Student: What is the target here, and what are we starting from?

Tutor: The target is UPF0225 protein Deima_1782, a bacterial protein; the sequence shown may be only one domain of it. The binder is a nanobody, a single antibody domain that usually reaches its target through three loops, CDR1, CDR2 and CDR3. Both chains are numbered sequentially as shown.

Target sequence: MSTFSASTYPPFKPCPCGSGRSYSACCAPRHDGSRPAETAEALMRSRYSAYVLNIEPYIRASWHPDTCPEDLLLNDGTKWLSLKITGTEAGGPDDERGTVSFDAMYHLHGRKRRLRERSEFTRLNGAWVYVDGVIS

Starting nanobody: QVQLVESGGGLVQPRGSLRLSCAASGFSIKYFDMSWYRQAPGKEREMVSTIDPDGIYINYSDSVKGRFTISRDNAKNTVYLHMNSLKPEDTAVYYCNAYQPRYYPWGQGTQVTVSS

Structure prediction before any mutation:
């Protein structure tokens, strides 16, 4: 199975997060660190894109250290299909905390499936990080 | 708190039977692949059986086919492993696992010992 890195994904292609913008205009600046996410939603989208593109260092760096798992399983056969943000609570540019609710469709073991989560985000040293989520 | 708790292990004679249960709390197993794994002393953890969210796709390791049956009751948030025709080689700690991408909690395990 091939592993993607940020350096191999074309900047002009639509961003994997489904925002409608190109990768270079959406999640790429989060992944390369040139323009960190300004909101919880932007962080959530960038983390989703990192899962699609298999960018483990970004997934770990954007995870609160108290909740980040020791072993991440990224090459598990999951093919991410789409992301839909279904709600946000706080998480704006001036907030210290926020939540983002989403539906993600994925393909695994020959079946299309859905992951629904309400994710919690907080600032750590000024940067948004993922804390944990409630899956439904 | 997300938690999986296995129960039903114990000491059993060869050719005996046991029924393991795995009760989930803090999340619904409805959308998860559920699995049983086992680990014998000095060996790596190995897959025993897996069942998909709908109960349609079920897999067993070759060593347990025909003897073990996995089932799930999503309404009770519980998965079962019915073990028949037990052999000393089945002696292990049995672990329950729930799996979705990004989220795959494990239980603490229940000991099954088949006397020799």

Student: What does the site on the target look like?

Tutor: It is mostly strand surface. Target residues Trp80, Phe102, Tyr106, Leu108, Leu115 and Ile135 offer greasy and aromatic surface, with Tyr51 on a nearby helix. Around them are charges: Arg111 and Arg113 are positive, while Asp71, Asp76 and Glu117 are negative. All of this is modelled, structures and outcomes alike, and no experiment has yet checked any of it. Each candidate is compared with the parent, the best design so far, and replaces it only if it is predicted to be better.

Student: Start with Phe32Val in CDR1 together with Arg102Lys in CDR3. One trims an aromatic ring, the other keeps a positive charge. What were the old residues touching?

Tutor: We can't say, because the model doesn't place the starting nanobody reliably on the target. The pair is predicted to weaken binding, so the parent stays. The candidate has no dependable placement either, so the contacts offer no explanation, and the two swaps can't be separated.

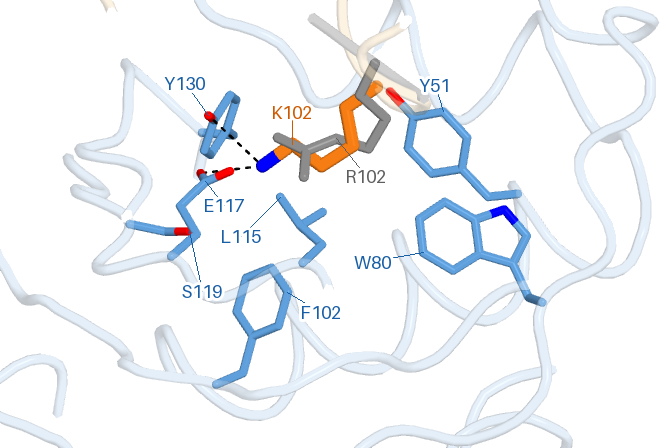
Close-up of Arg102Lys, with the old side chain in gray, the new one in orange and target residues including Tyr51, Trp80 and Glu117 in blue. Each close-up shows one of several predicted models, with close polar atoms joined by dashes; some don't hold up in repeat predictions, and the text doesn't count them.

Student: What about Tyr31His in CDR1, a smaller and more polar ring?

Tutor: Tyr31 has no trustworthy contacts in this parent. The swap is predicted to leave binding about where it was, and the parent is kept. His31 isn't placed with confidence either, so all we learn is that this exchange is tolerated in the model.

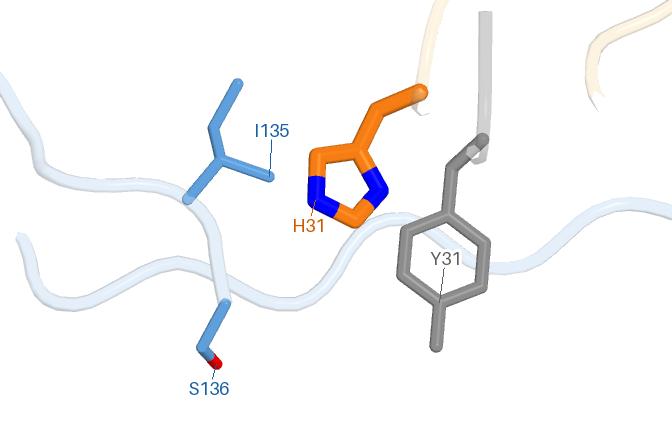
Close-up of Tyr31His, with target residues Ile135 and Ser136 drawn.

Student: Now Asp54Leu in CDR2, which swaps a charge for a greasy side chain, again alongside Arg102Lys.

Tutor: Neither old residue has a contact we can rely on. The modelled interface neither improves nor deteriorates, and the parent remains. The new side chains are just as uncertain. Still, Arg102Lys appears here without a predicted loss, which hints that Phe32Val was the costlier half of the first pair. It is only a hint, since Asp54Leu could be masking a cost.

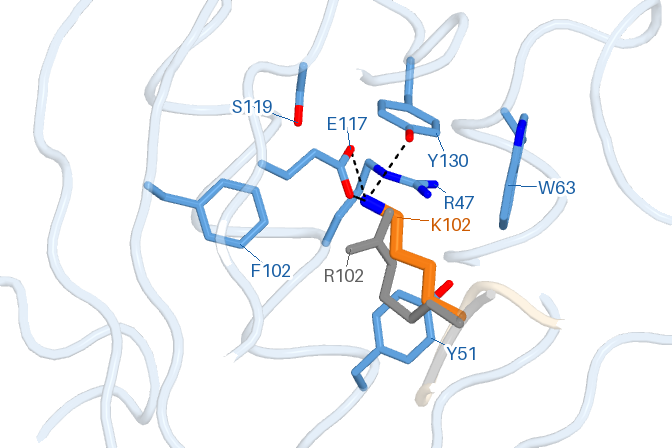
Close-up of Arg102Lys, with target residues including Tyr51, Trp63 and Glu117 drawn.

Student: Next, Phe32Tyr adds a hydroxyl in CDR1, and Tyr99Leu removes a ring from CDR3.

Tutor: The old contacts are unknown here too. This candidate is predicted to bind more weakly, so neither swap is carried forward. With no reliable pose before or after, the cause stays open, and either change could be responsible.

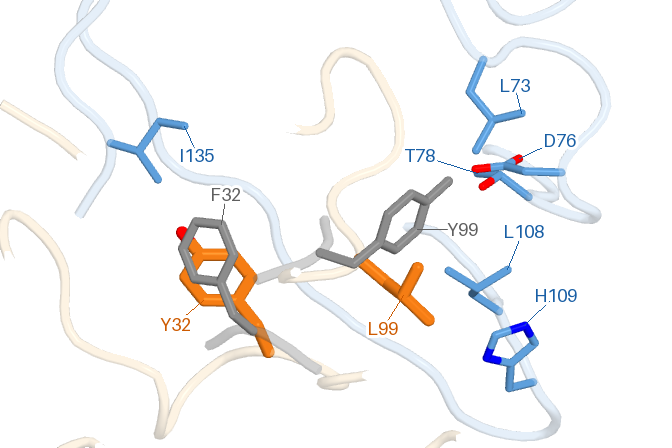
Close-up of Tyr99Leu and Phe32Tyr, with target residues including Leu108, His109 and Ile135 drawn.

Student: Asp54Asn on its own, then: nearly the same shape, but no charge.

Tutor: Asp54 has no established contact to lose. The swap is predicted to make no real difference to binding, and the parent stands. Asn54 can't be placed confidently, but the result suggests that the charge at position 54 matters little.

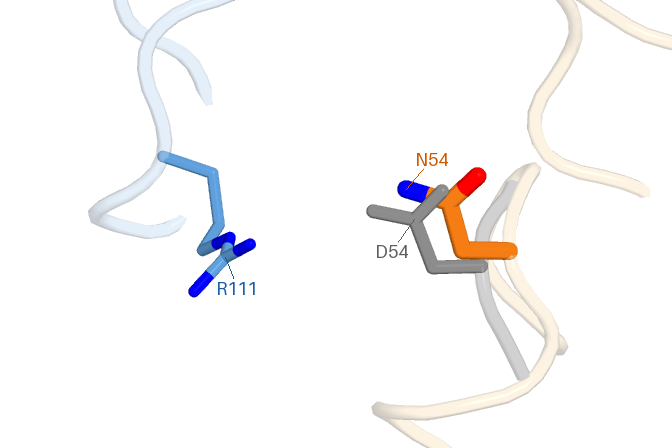
Close-up of Asp54Asn, with target residue Arg111 drawn.

Student: Would Asp54Tyr, a large aromatic, do more at that position?

Tutor: From the same uncertain starting point, predicted binding is again essentially unchanged, and the parent is kept. Tyr54 gains no dependable contact. Asn and Tyr on their own, and Leu in company, all come out level, so position 54 is probably not a strong lever.

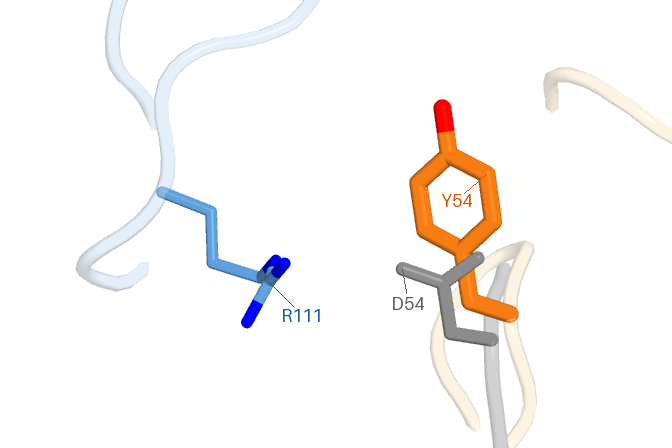
Close-up of Asp54Tyr, with target residue Arg111 drawn.

Student: Let's make CDR3 greasier, with Tyr99Leu and Arg102Leu together.

Tutor: Neither Tyr99 nor Arg102 has a confident contact in the parent. The double swap is predicted to destabilize the complex, and the parent holds its place. Losing the positive charge at 102 may hurt, but Tyr99Leu was also present in an earlier weaker candidate, so the blame can't be assigned.

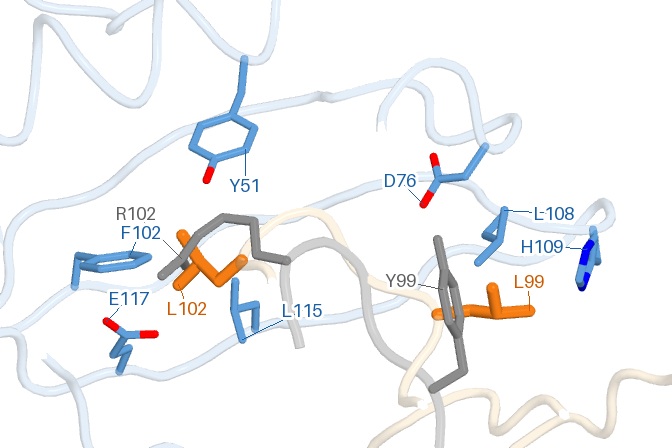
Close-up of Arg102Leu and Tyr99Leu, with target residues including Tyr51, His109 and Glu117 drawn.

Student: What if CDR3 gains charge instead, with Tyr99Glu and Tyr104Arg?

Tutor: Again, nothing firm is known about what the two tyrosines touched. This candidate is predicted to strengthen binding, and it becomes the parent, carrying Glu99 and Arg104. Now contacts can be read: Glu99 rests against the target's His109, and Arg104 lies against Leu73. Opposite charges may suit this polar-edged part of the site, but the credit belongs to the pair.

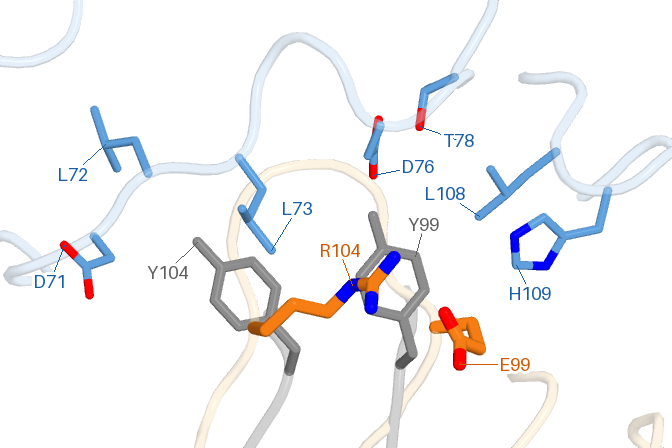
Close-up of Tyr99Glu and Tyr104Arg, with target residues including Asp71, Leu73, Asp76 and His109 drawn.

Student: Pro101 sits between those two in CDR3. What about Pro101Val, also greasy but without the ring?

Tutor: Pro101 nestles against the target's Thr78, Trp80 and Tyr106. The swap is predicted to weaken binding severely, so the parent keeps its proline. The reliable pose disappears as well. Valine is also nonpolar, so greasiness alone is not enough; proline's rigidity may help hold the loop in shape.

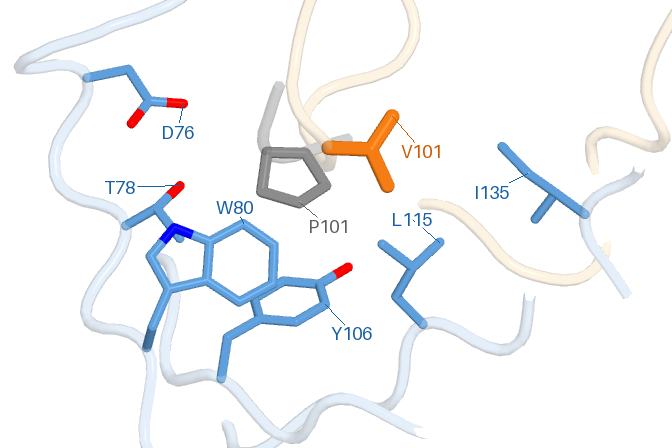
Close-up of Pro101Val, with target residues including Thr78, Trp80 and Tyr106 drawn.

Student: Now Tyr31Leu in CDR1 with Glu99Ile in CDR3, two moves toward plain greasy side chains.

Tutor: Tyr31 touches the target's Ser136, and Glu99 touches His109. The pair is predicted to bind about as well as the parent, which stays. Leu31 reaches Ile135 as well as Ser136, and Ile99 meets Leu108 as well as His109. Those extra greasy contacts may offset the lost polar groups, though two changes at once could also hide opposite effects.

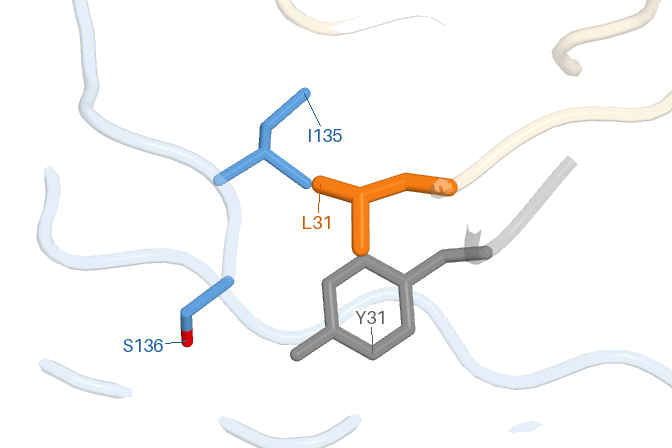
Close-up of Tyr31Leu, with target residues Ile135 and Ser136 drawn.

Student: Ser28Thr in CDR1 and Gln100His in CDR3 look gentler. Do they matter?

Tutor: Ser28 has no lasting contact with the target, and Gln100 only grazes Asp76 and Ile135. Even so, the modelled interface deteriorates, and the parent is retained. Neither new residue is confidently placed, so the contacts don't tell us why or which swap is at fault.

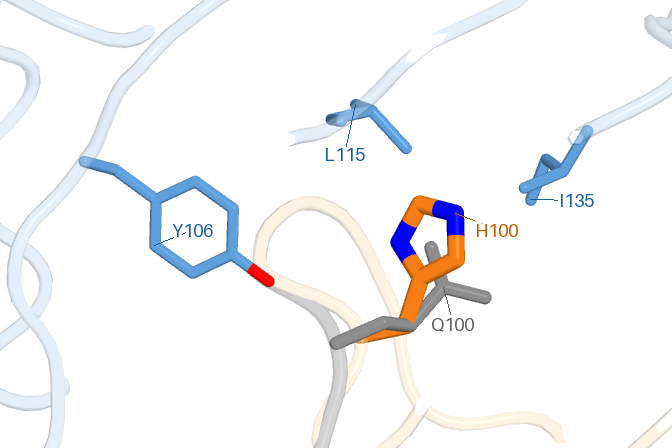
Close-up of Gln100His, with target residues Tyr106, Leu115 and Ile135 drawn.

Student: Here a hydroxyl is added and another removed: Phe32Tyr in CDR1 and Tyr103Phe in CDR3.

Tutor: Phe32 lies on the target's Ile135, and Tyr103 on Pro69. The candidate is predicted to diminish binding, so both swaps are dropped. Yet Tyr32 keeps Ile135, and Phe103 touches Trp63 and Leu72 in addition to Pro69. Contact alone doesn't explain the loss; a misplaced or missing hydroxyl might.

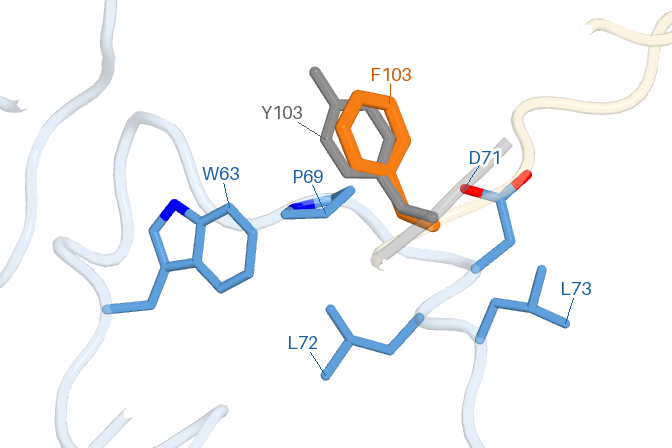
Close-up of Tyr103Phe, with target residues including Trp63, Pro69, Asp71 and Leu72 drawn.

Student: In CDR2, what about Tyr57Trp, one aromatic for a larger one?

Tutor: Tyr57 stacks up against the target's Arg111. The swap is predicted to boost binding, and since it was made alone, the gain is its own. Trp57 joins Glu99 and Arg104 in the new parent. It touches the same Arg111, so the likely benefit is a broader aromatic surface against that positively charged side chain.

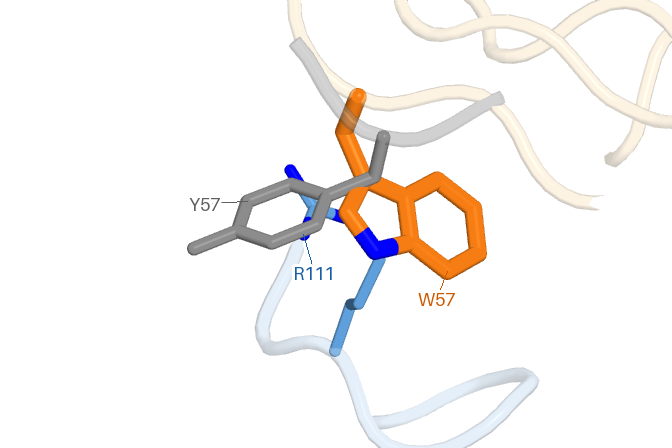
Close-up of Tyr57Trp, with target residue Arg111 drawn.

Student: Could a large aromatic help at 99 too, with Glu99Trp?

Tutor: Glu99 both hydrogen-bonds to the target's His109 and rests against it. The swap is predicted to weaken binding by a large margin, and the parent keeps Glu99. No reliable pose survives. Ile99 was tolerated alongside Leu31, so missing charge may not be the whole story; tryptophan's bulk is a plausible culprit.

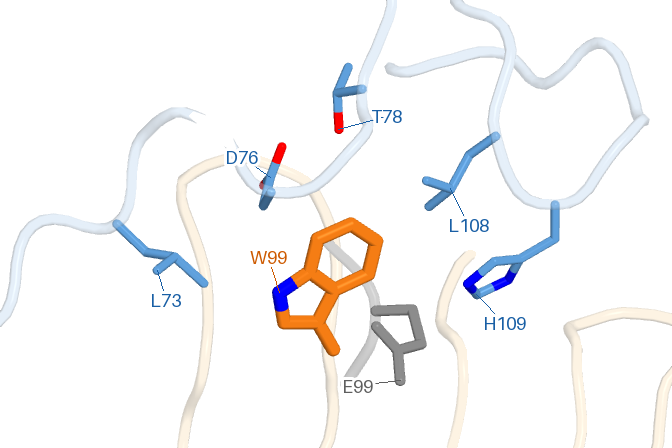
Close-up of Glu99Trp, with target residues including Leu73, Leu108 and His109 drawn.

Student: Then the middle of CDR3: Pro101Glu with Arg102Gly.

Tutor: Pro101 still sits on Thr78, Trp80 and Tyr106. Arg102 touches Tyr51, Trp80 and Leu115, forms a salt bridge with Glu117, and shares a backbone-to-backbone hydrogen bond with Leu73. The double swap is predicted to destabilize the complex drastically, so the parent stands. The confident pose is gone. Glycine has no side chain to pair with Glu117, and glutamate puts charge where a greasy residue sat; either could contribute.

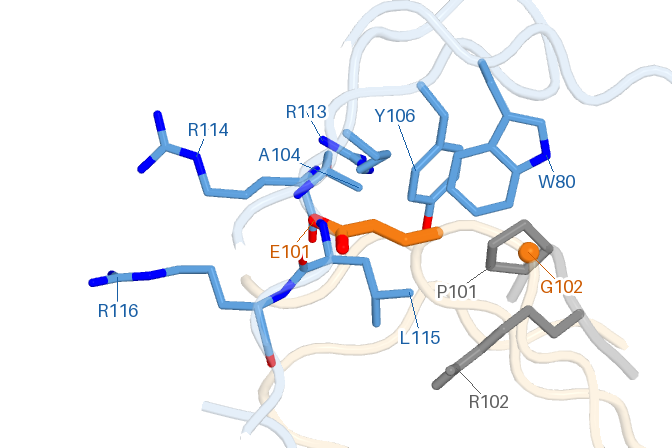
Close-up of Arg102Gly and Pro101Glu, with the variant laid onto the earlier design's pose and target residues including Trp80, Tyr106 and Leu115 drawn.

Student: Back to CDR1 and CDR2, with Tyr31Val and Ile58Lys. One shrinks a side chain, the other adds a positive charge.

Tutor: Tyr31 touches Ile135 and Ser136, while Ile58 has no steady contact. This candidate is predicted to bind more tightly, and becomes the parent with Val31 and Lys58 added. Val31 keeps only Ser136, and Lys58 still touches nothing steadily. Elsewhere, the binder's Asp33 gains a salt bridge with Arg111 and contact with Arg113, and Tyr37 gains a hydrogen bond to His109. In exchange, Asp52 loses its salt bridge with Arg111, and Arg102 and Arg104 lose backbone hydrogen bonds to Leu73 and Asp71. A smaller residue at 31 may let the binder resettle, but the pair shares the credit.

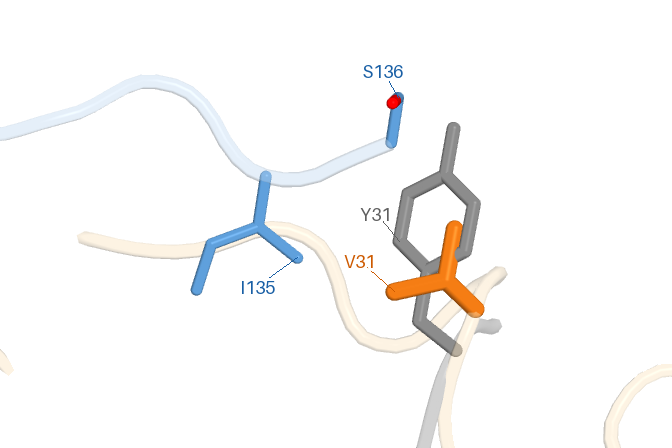
Close-up of Tyr31Val, with target residues Ile135 and Ser136 drawn.

Student: Would Val31Phe restore the ring and do better still?

Tutor: Val31 touches only Ser136. The swap is predicted to weaken binding, so Val31 stays. Phe31 does reach both Ile135 and Ser136, and Arg102 and Arg104 regain their backbone hydrogen bonds. But Asp33 loses its contact with Arg113, Tyr37 its hydrogen bond to His109, and Glu99 a backbone hydrogen bond to Tyr106. Those losses may outweigh the local gain.

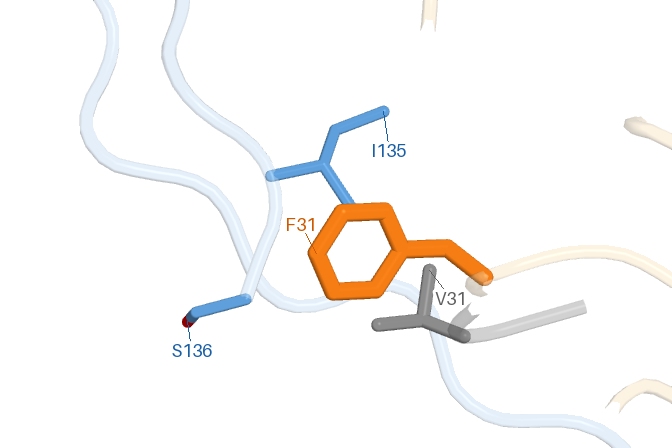
Close-up of Val31Phe, with target residues Ile135 and Ser136 drawn.

Student: So which design comes out on top?

Tutor: The one with Val31, Trp57, Lys58, Glu99 and Arg104. It is predicted to bind far better than the starting nanobody, and its modelled pose is now confident.

Best nanobody: QVQLVESGGGLVQPRGSLRLSCAASGFSIKVFDMSWYRQAPGKEREMVSTIDPDGIWKNYSDSVKGRFTISRDNAKNTVYLHMNSLKPEDTAVYYCNAEQPRYRPWGQGTQVTVSS

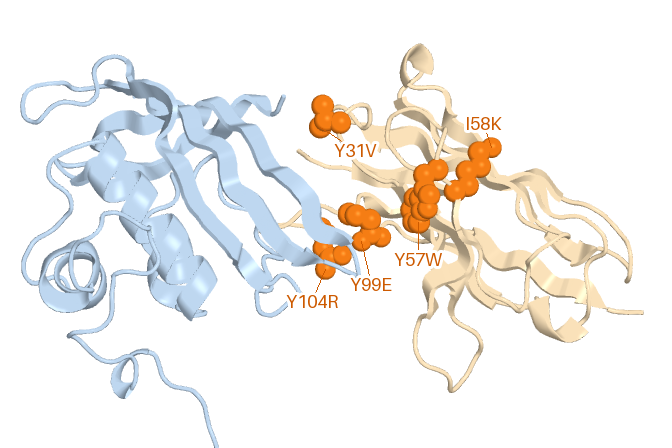
The whole final complex, with the target in pale blue, the binder in pale orange and the side chains that differ from the start as orange spheres.

Student: What, then, does this target want from a binder?

Tutor: The predictions favor a CDR3 that carries most of the interface. Position 101 wants proline against Thr78, Trp80 and Tyr106; valine alone fared far worse. Position 102 seems to want a long, positive side chain that reaches Glu117, though the evidence against leucine and glycine comes from paired swaps. Glu99 suits His109 and Arg113, and tryptophan there should be avoided. Arg104 pairs with Asp76 in the final model, but it arrived together with Glu99. Tyr103 hydrogen-bonds to Asp71, which phenylalanine's side chain could not do.

In CDR2, a broad aromatic at 57 suits Arg111, while position 54 appears forgiving. In CDR1, Asp33 answers Arg111 and Arg113, and Phe32 covers Ile135; both candidates with tyrosine at 32 and the one with valine fared worse, always with a second swap. At 31, small valine is favored over phenylalanine. The broader lesson is that adding contact at one position doesn't help if it costs good contacts elsewhere.